# Swapping residues in a nanobody against a DUF1573 protein

The target was a DUF1573 domain-containing protein from Kiritimatiellota.

Target sequence: MMKRMVFLLAALLLPMLGKAVQGYKLVCDAPVYNFGTVDQTAVITNVFILRNEGDLTFPFKYIHTSCGCTKGRLEKRMIGPGEEVKLTAVYKAKNRSGRQKKSLRVIPMDSAEPAIVLYLEGFVNAP

Starting nanobody, numbered sequentially along the chain: QVQLVESGGGSVQAGGSLRLSCAASGNTSGLQVRGWFRQGPGKEREGVASIFLRDGSTYYTDSVKGRFTISQDNAKNTIYLQMNSLKPEDTAMYFCAGDDFTFYFPLSEEAYDYWGRGTQVTVSS

Co-folded model of the target and the binder:
Amino acid sequence: MMKRMVFLLAALLLPMLGKAVQGYKLVCDAPVYNFGTVDQTAVITNVFILRNEGDLTFPFKYIHTSCGCTKGRLEKRMIGPGEEVKLTAVYKAKNRSGRQKKSLRVIPMDSAEPAIVLYLEGFVNAP
Amino acid sequence: QVQLVESGGGSVQAGGSLRLSCAASGNTSGLQVRGWFRQGPGKEREGVASIFLRDGSTYYTDSVKGRFTISQDNAKNTIYLQMNSLKPEDTAMYFCAGDDFTFYFPLSEEAYDYWGRGTQVTVSS
């Protein structure tokens, strides 16, 4: 006796349990930057290219980072539909060691939820 | 290049008030966040208050909440720290700081690249 109906039912439930659309949609082709292995003297800078693929303007508020060692700057406050913008991220390895994964959460004016999360990751040598 | 200059320090009795100012000059158009830090005798420098210039959001260390107020005057490129109900433990060299970037932990000194030379505040009992 076959359970084939179970597979068909599961396939029908997979699509579109998605989130509410916010009208803007920030995307980044390379949202994780791996800085490899560095010493504690390192200051890592990366530029992320963000694009608004939504049909409403993104109203940037600030970048929320996971530590004081990490900071970010978005090039513009208002990112129109189809527009690309640069986000500069800086990570300071001082007083860190081991595996690192630091987040930059891009926060809009109209929500506490990030529109996109970016990462700097790598390994910092012990002293 | 940004230069930061503090003023308004001095000596005051416990319970008194002082207002610190920090003027910014040079290429100030990029500043996103500014703050006040302090270093007491034999202590590490600690964050006191900070302000994100774009939206005016403020942050305070717990020991100064309700007593200290950070504010900004963007036309003068100046931030202030109003210090009320001063206590002897507020005695410190006070530094202003600034940065062109934003971050969540605005009382963490390691994120700030611009610093003033400091102004002394002495609170006597």

All structures and binding outcomes here were computed rather than measured.

## 1. Arginine 54 to proline, phenylalanine 101 to leucine, threonine 102 to serine

In the binder's CDR2, Arg54 lay against the target's like-charged Arg77. In CDR3, Phe101 covered target Lys71, Gly72, Arg73, Thr88 and Val90, while Thr102 hydrogen-bonded to that glycine.

Given these swaps, the variant was expected to fall short of the starting design in binding. It could not be placed reliably on the target. Leucine may have been too small for the patch under the ring, but no swap was isolated.

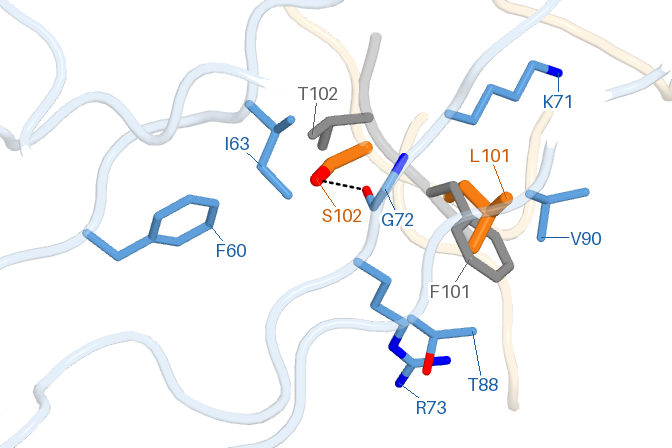
Phenylalanine 101 to leucine and threonine 102 to serine, with old side chains gray, new ones orange, and target residues including Lys71, Gly72 and Val90 blue. Throughout, dashed lines are the polar contacts of just the one model drawn; the text follows the consensus of the predictions, so the two can differ.

## 2. Aspartate 113 to leucine

The binder's Asp113, late in CDR3, formed salt bridges with target Lys71 and Lys92.

The leucine variant was predicted to bind far less tightly than the starting design. No dependable binding geometry emerged, plausibly because a hydrocarbon side chain left the lysines without this negative partner.

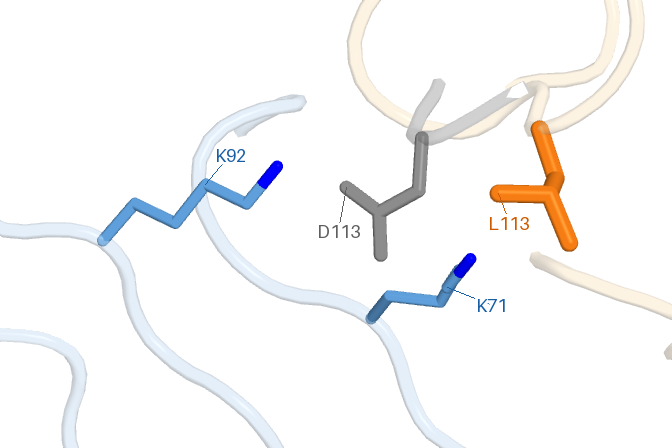
Aspartate 113 to leucine, beside target Lys71 and Lys92.

## 3. Arginine 54 to glycine, phenylalanine 103 to proline, phenylalanine 105 to tyrosine

Binder Arg54 touched target Arg77. In CDR3, Phe103 rested on target Lys71, and Phe105 on the target loop of Ser66, Cys67 and Gly68.

Adding these swaps was predicted to make binding much weaker, and the binder's position became uncertain. Proline may have distorted CDR3 while removing the ring from the lysine, though the other swaps could have contributed.

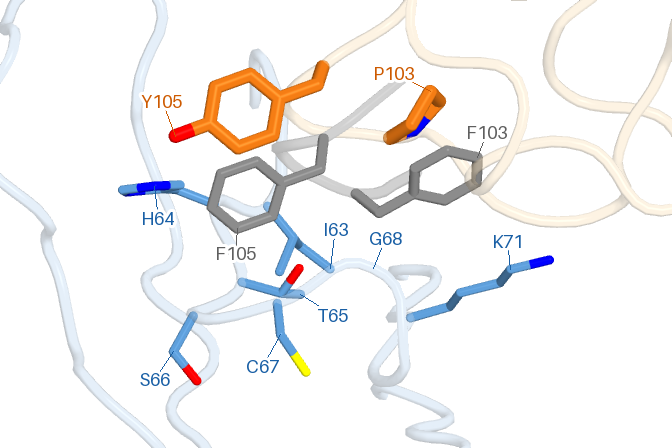
Phenylalanine 103 to proline and phenylalanine 105 to tyrosine, near target Cys67, Gly68 and Lys71.

## 4. Glutamate 110 to asparagine

Glu110 in CDR3 sat against target Gly68 and Cys69 and formed a salt bridge with target Arg96. It also hydrogen-bonded to that cysteine's backbone and, through its own backbone, to target Lys92.

Basically, this swap pushed predicted binding downward, so the starting design stayed. The new contacts were unresolved, but a shorter, neutral side chain probably could not replace the charge pairing with the arginine.

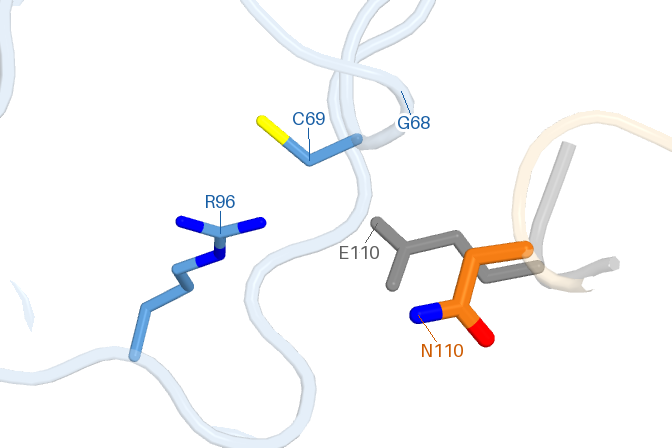
Glutamate 110 to asparagine, with target Gly68, Cys69 and Arg96.

## 5. Aspartate 100 to asparagine

Asp100 in CDR3 only grazed target Arg73.

Against the starting design, this variant won on predicted affinity by a wide margin and became the best design so far. Asn100 made the same faint contact, so the contacts did not explain the gain. Removing a charge next to the binder's own Asp99 may have helped the loop settle.

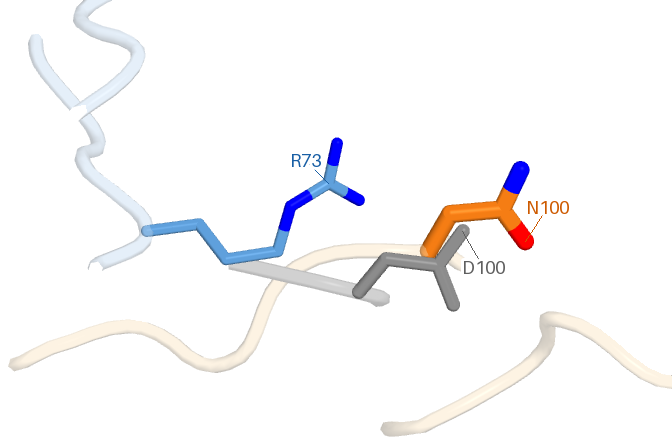
Aspartate 100 to asparagine, next to target Arg73.

## 6. Serine 57 to proline, threonine 102 to tyrosine, serine 108 to isoleucine

Ser57 in CDR2 had no lasting contact with the target. In CDR3, Thr102 now only brushed target Gly72, as Ser108 did target Gly68.

Given these swaps, the variant was expected to bind far more weakly than the best design so far. Binder Tyr102 lay against target Phe60, Tyr62 and Ile63 and hydrogen-bonded to target Gly72 and Arg77. Binder Pro57 met target Tyr62, while binder Ile108 stayed peripheral. However, the nanobody shifted and its Phe105 left the target loop, which may have outweighed the added contacts.

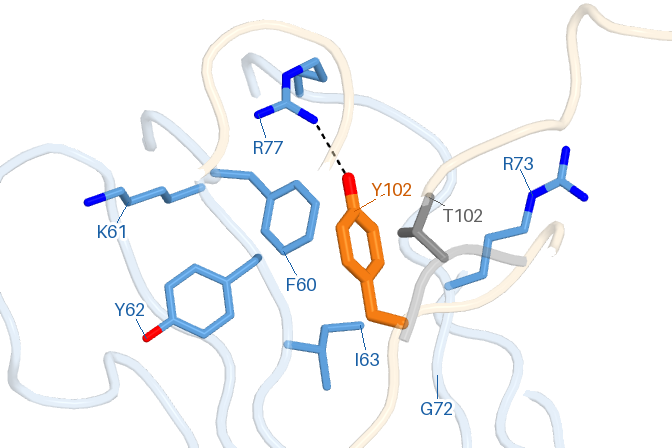
Threonine 102 to tyrosine, among target Phe60, Tyr62, Ile63 and Arg77.

## 7. Serine 57 to proline

This time binder Ser57, which had no regular partner on the target, was swapped alone.

The variant was modelled as binding far less tightly than the best design so far. Pro57 touched target Lys61, and CDR1 gained contacts with target Arg73. Meanwhile, binder Glu110 and Ala111 lost their backbone hydrogen bonds to target Lys92, and the glutamate lost its packing against target Cys69. That looked like a poor trade for CDR3's grip.

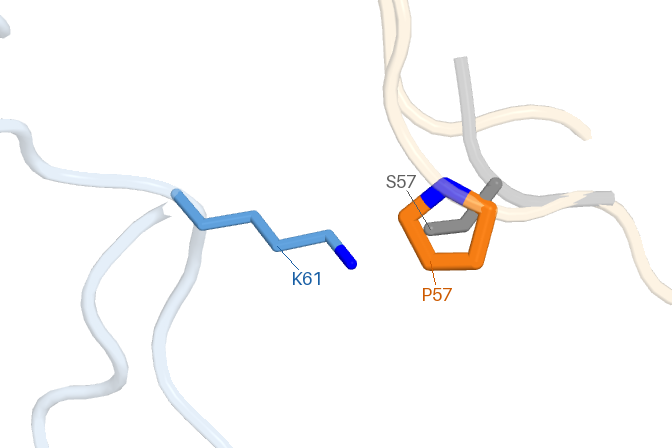
Serine 57 to proline near target Lys61, with the old binder laid onto the new pose.

## 8. Asparagine 100 to aspartate, phenylalanine 105 to glutamine, alanine 111 to tyrosine

Binder Asn100 skimmed target Arg73, and binder Phe105 rested on target Cys67 and Gly68. Ala111 in CDR3 sat against target Lys71, its backbone hydrogen-bonding to that lysine and target Lys92.

Adding these swaps was expected to weaken binding greatly, and no trustworthy complex emerged. Undoing the gain at position 100 probably hurt, and tyrosine may have crowded the alanine's spot.

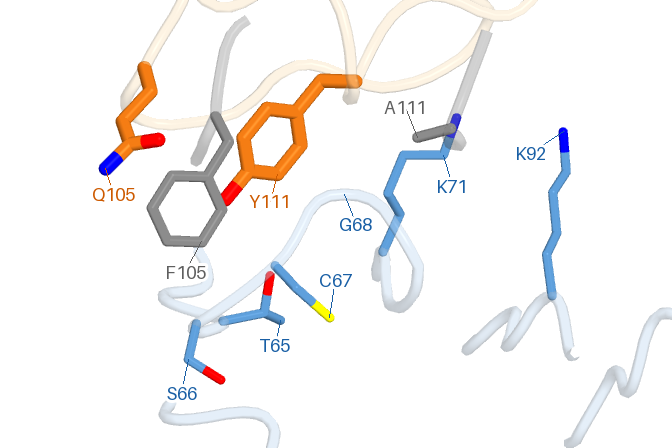
Alanine 111 to tyrosine and phenylalanine 105 to glutamine, with target Cys67, Gly68, Lys71 and Lys92.

## 9. Aspartate 113 to glutamine

Binder Asp113 still bridged target Lys71 and Lys92.

Basically, glutamine pushed predicted binding sharply downward, leaving the binder's placement unclear. Since a polar amide fared poorly just as leucine had, the missing ingredient was probably negative charge.

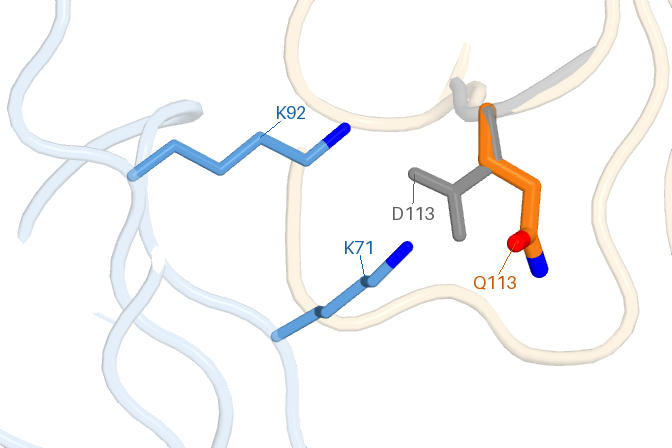
Aspartate 113 to glutamine near target Lys71 and Lys92, with the variant laid onto the earlier design's pose.

## 10. Phenylalanine 105 to threonine

The ring of binder Phe105 lay over target Cys67 and Gly68.

Against the best design so far, the threonine variant lost heavily on predicted affinity. Thr105 hardly reached either residue. Binder Thr102 gained a backbone hydrogen bond with target Gly72, while binder Ala111 lost one to target Lys92. Threonine seemingly gave up the ring's packing without enough in return.

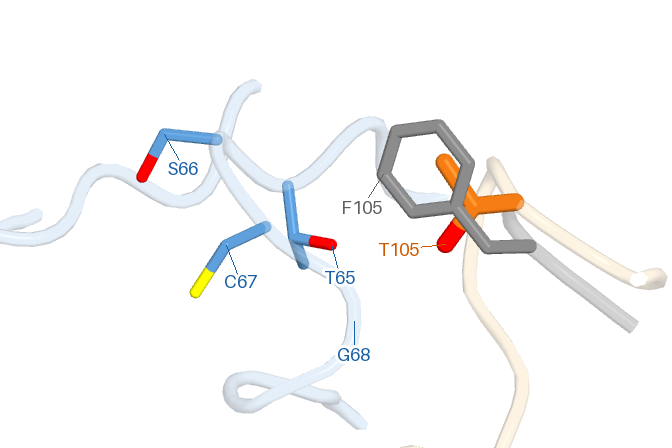
Phenylalanine 105 to threonine, beside target Thr65 through Gly68.

## 11. Aspartate 113 to threonine

Here a small, hydroxyl-bearing side chain replaced the binder carboxylate that paired with target Lys71 and Lys92.

Given this swap, the variant was expected to fall far short of the best design so far in binding. Its contacts could not be assigned with confidence. Leucine, glutamine and threonine differ in shape and polarity but are all neutral, which again pointed to charge.

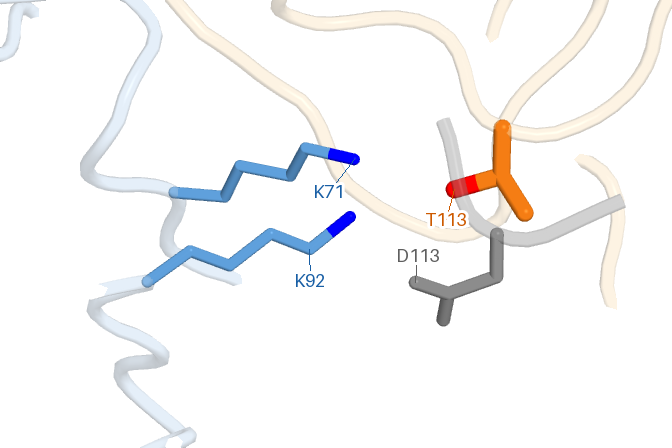
Aspartate 113 to threonine, with target Lys71 and Lys92.

## 12. Phenylalanine 103 to tyrosine

Binder Phe103 leaned on target Lys71.

The tyrosine variant was predicted to bind much less tightly than the best design so far, and it found no convincing fit. The only addition was a hydroxyl, so the ring's tip may have had neither spare room nor a hydrogen-bonding partner.

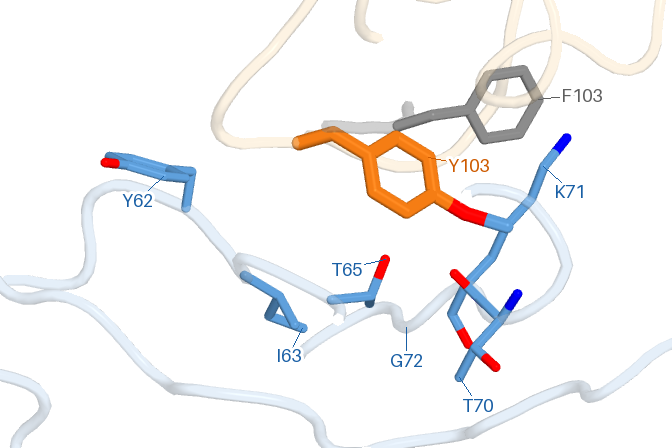
Phenylalanine 103 to tyrosine, among target Ile63, Thr65, Thr70 and Lys71.

## 13. Tyrosine 104 to glutamine

Tyr104 in CDR3 lay against Tyr62 and His64 on a target strand.

Putting glutamine there was expected to make binding far weaker. No reliable arrangement emerged, perhaps because a flexible amide could not offer those aromatic residues the broad, flat face of a ring.

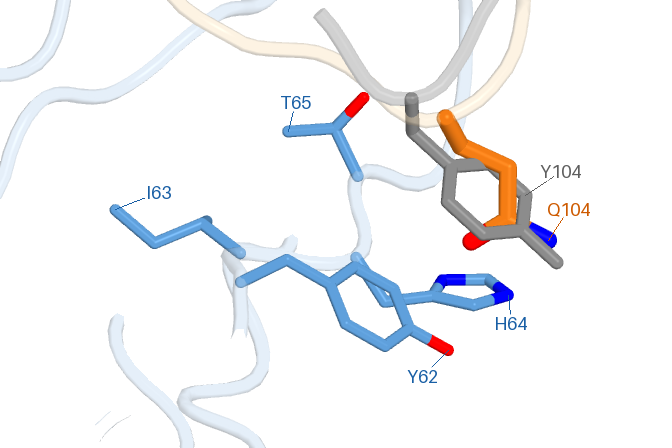
Tyrosine 104 to glutamine, near target Tyr62 and His64.

## 14. Phenylalanine 105 to proline

Binder Phe105 still covered target Cys67 and Gly68.

Basically, proline pushed predicted binding upward, and it joined Asn100 in the best design so far. Pro105 only grazed target Gly68, but binder Phe52, Arg54 and Asp55 gained contacts with target Tyr62, Arg77 and Lys61, respectively. Binder Tyr104 came off target Tyr62, and binder Ala111 lost its bond to target Lys92.

Threonine had also surrendered the ring's packing, so smaller size alone was an unlikely explanation. Proline's restricted backbone may have held CDR3 in a shape that let CDR2 engage.

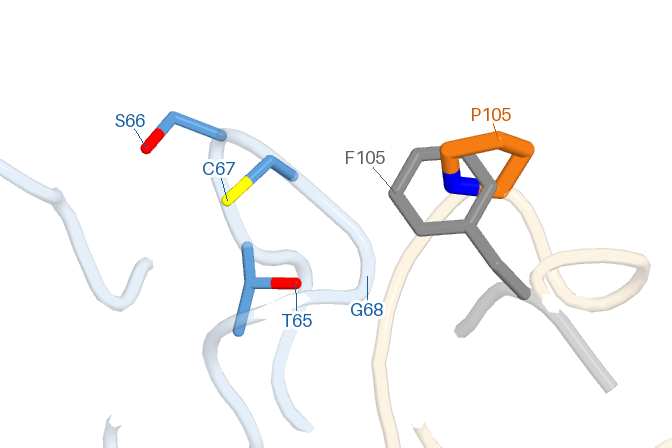
Phenylalanine 105 to proline, beside target Thr65 through Gly68.

## 15. Arginine 54 to glycine, serine 57 to proline, threonine 102 to tyrosine

Binder Arg54 now hydrogen-bonded to the backbone of target Phe60 and lay against target Lys61 and Arg77, close to the latter's positive charge. Binder Ser57 had no stable contact. Binder Thr102 touched target Tyr62 and hydrogen-bonded to the backbones of target Ile63 and Gly72.

Against the best design so far, this variant won on predicted affinity, and all three swaps were kept. Binder Tyr102 nestled against target Phe60, Tyr62 and Ile63, retained the backbone bond to target Gly72, and hydrogen-bonded to target Arg77. Binder Gly54 and Pro57 made no persistent contacts.

Pro57 and Tyr102 had both appeared in variant 6, which fared badly. Removing the binder's arginine may have eased repulsion where the tyrosine reached, or Pro105 may have changed the fit, but no single swap could be credited.

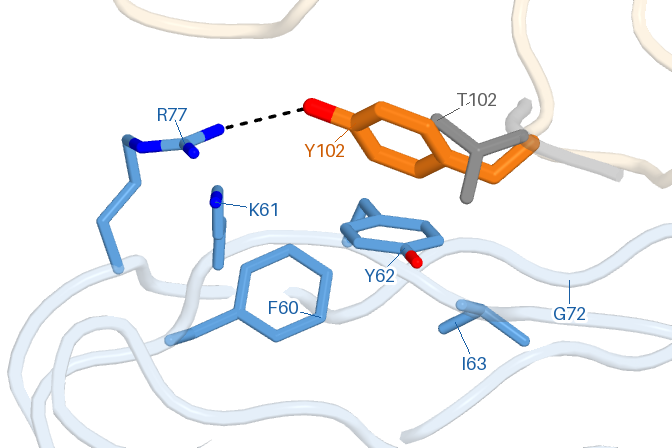
Threonine 102 to tyrosine, with target Phe60, Tyr62, Ile63, Gly72 and Arg77.

## 16. Phenylalanine 103 to methionine

Binder Phe103 remained against target Lys71.

The methionine variant was expected to trail the best design so far in binding. Met103 kept the lysine contact, but binder Ala111 came away from target Gly68. Taken with the tyrosine result, this suggested a preference for a rigid, wholly nonpolar ring.

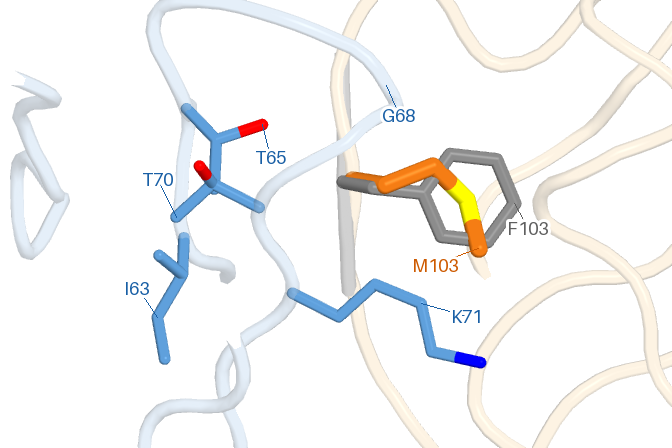
Phenylalanine 103 to methionine, near target Ile63, Gly68 and Lys71.

## 17. Alanine 111 to glutamine

Binder Ala111 sat against target Gly68, with its backbone hydrogen-bonded to target Lys71.

The glutamine variant was computed to bind far less tightly than the best design so far. Gln111 kept the bond but lost the glycine contact. Binder Tyr104 traded a hydrogen bond with target Thr65 for one with target Ile63, and binder Tyr102 lost its bond to target Arg77. The longer side chain probably disturbed how CDR3 was seated.

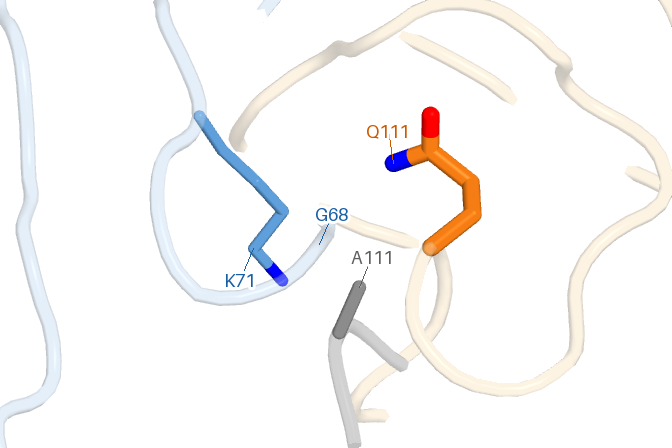
Alanine 111 to glutamine, with target Gly68 and Lys71.

## 18. Proline 105 to histidine, glutamate 110 to glutamine, alanine 111 to asparagine

Binder Pro105 brushed target Gly68, binder Glu110 engaged target Gly68, Cys69, Lys92 and Arg96, and binder Ala111 met target Gly68 and Lys71.

Adding these swaps was predicted to make binding much weaker. Binder Asn111 hydrogen-bonded to target Gly68 and Lys71, but binder His105 and Gln110 held no consistent contacts, and binder Asp113 lost its salt bridge to that lysine. The lost charge pairs were a likely cause, though the swaps were not separated.

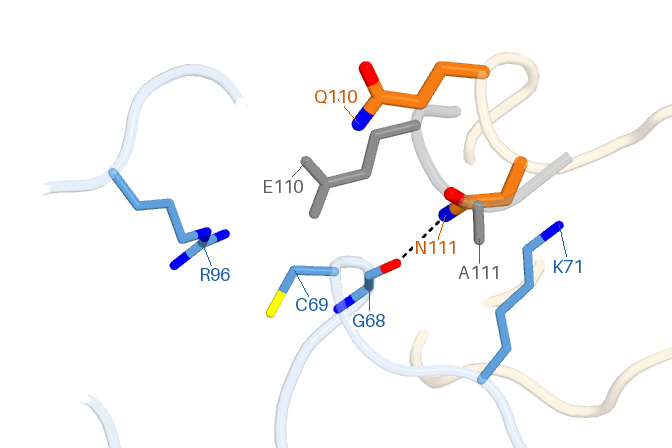
Alanine 111 to asparagine and glutamate 110 to glutamine, near target Gly68, Cys69, Lys71 and Arg96.

## The best design and what the target wanted

Variant 15 was the overall best, with far better predicted binding than the start. It carried arginine 54 to glycine, serine 57 to proline, aspartate 100 to asparagine, threonine 102 to tyrosine and phenylalanine 105 to proline.

Final sequence: QVQLVESGGGSVQAGGSLRLSCAASGNTSGLQVRGWFRQGPGKEREGVASIFLGDGPTYYTDSVKGRFTISQDNAKNTIYLQMNSLKPEDTAMYFCAGDNFYFYPPLSEEAYDYWGRGTQVTVSS

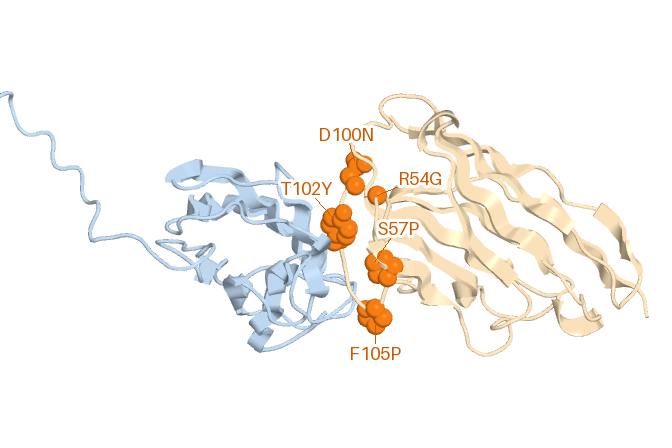
The whole final complex, with the target pale blue, the binder pale orange, and side chains that differ from the start as orange spheres.

The predictions favored an interface carried by CDR3, with acidic side chains meeting the target's basic ones. Binder Asp113 paired with target Lys71 and Lys92, and binder Glu110 with target Arg96. Binder Asp99, never swapped, also paired with target Lys71.

They also favored an aromatic run in the binder: Phe101 across target Lys71 to Arg73, Thr88 and Val90, Tyr102 by target Phe60 and Tyr62, Phe103 on target Lys71, and Tyr104 on target His64 and Thr65. Around these, the binder did best with a small alanine at 111, neutral asparagine at 100 and proline at 105. Its Gly54, Pro57 and Tyr102 were supported only as a set, with Pro105 already present.

The predictions argued against neutralizing binder position 110 or 113, enlarging 111, replacing Phe103 or Tyr104, putting threonine at 105, or introducing Pro57 on its own.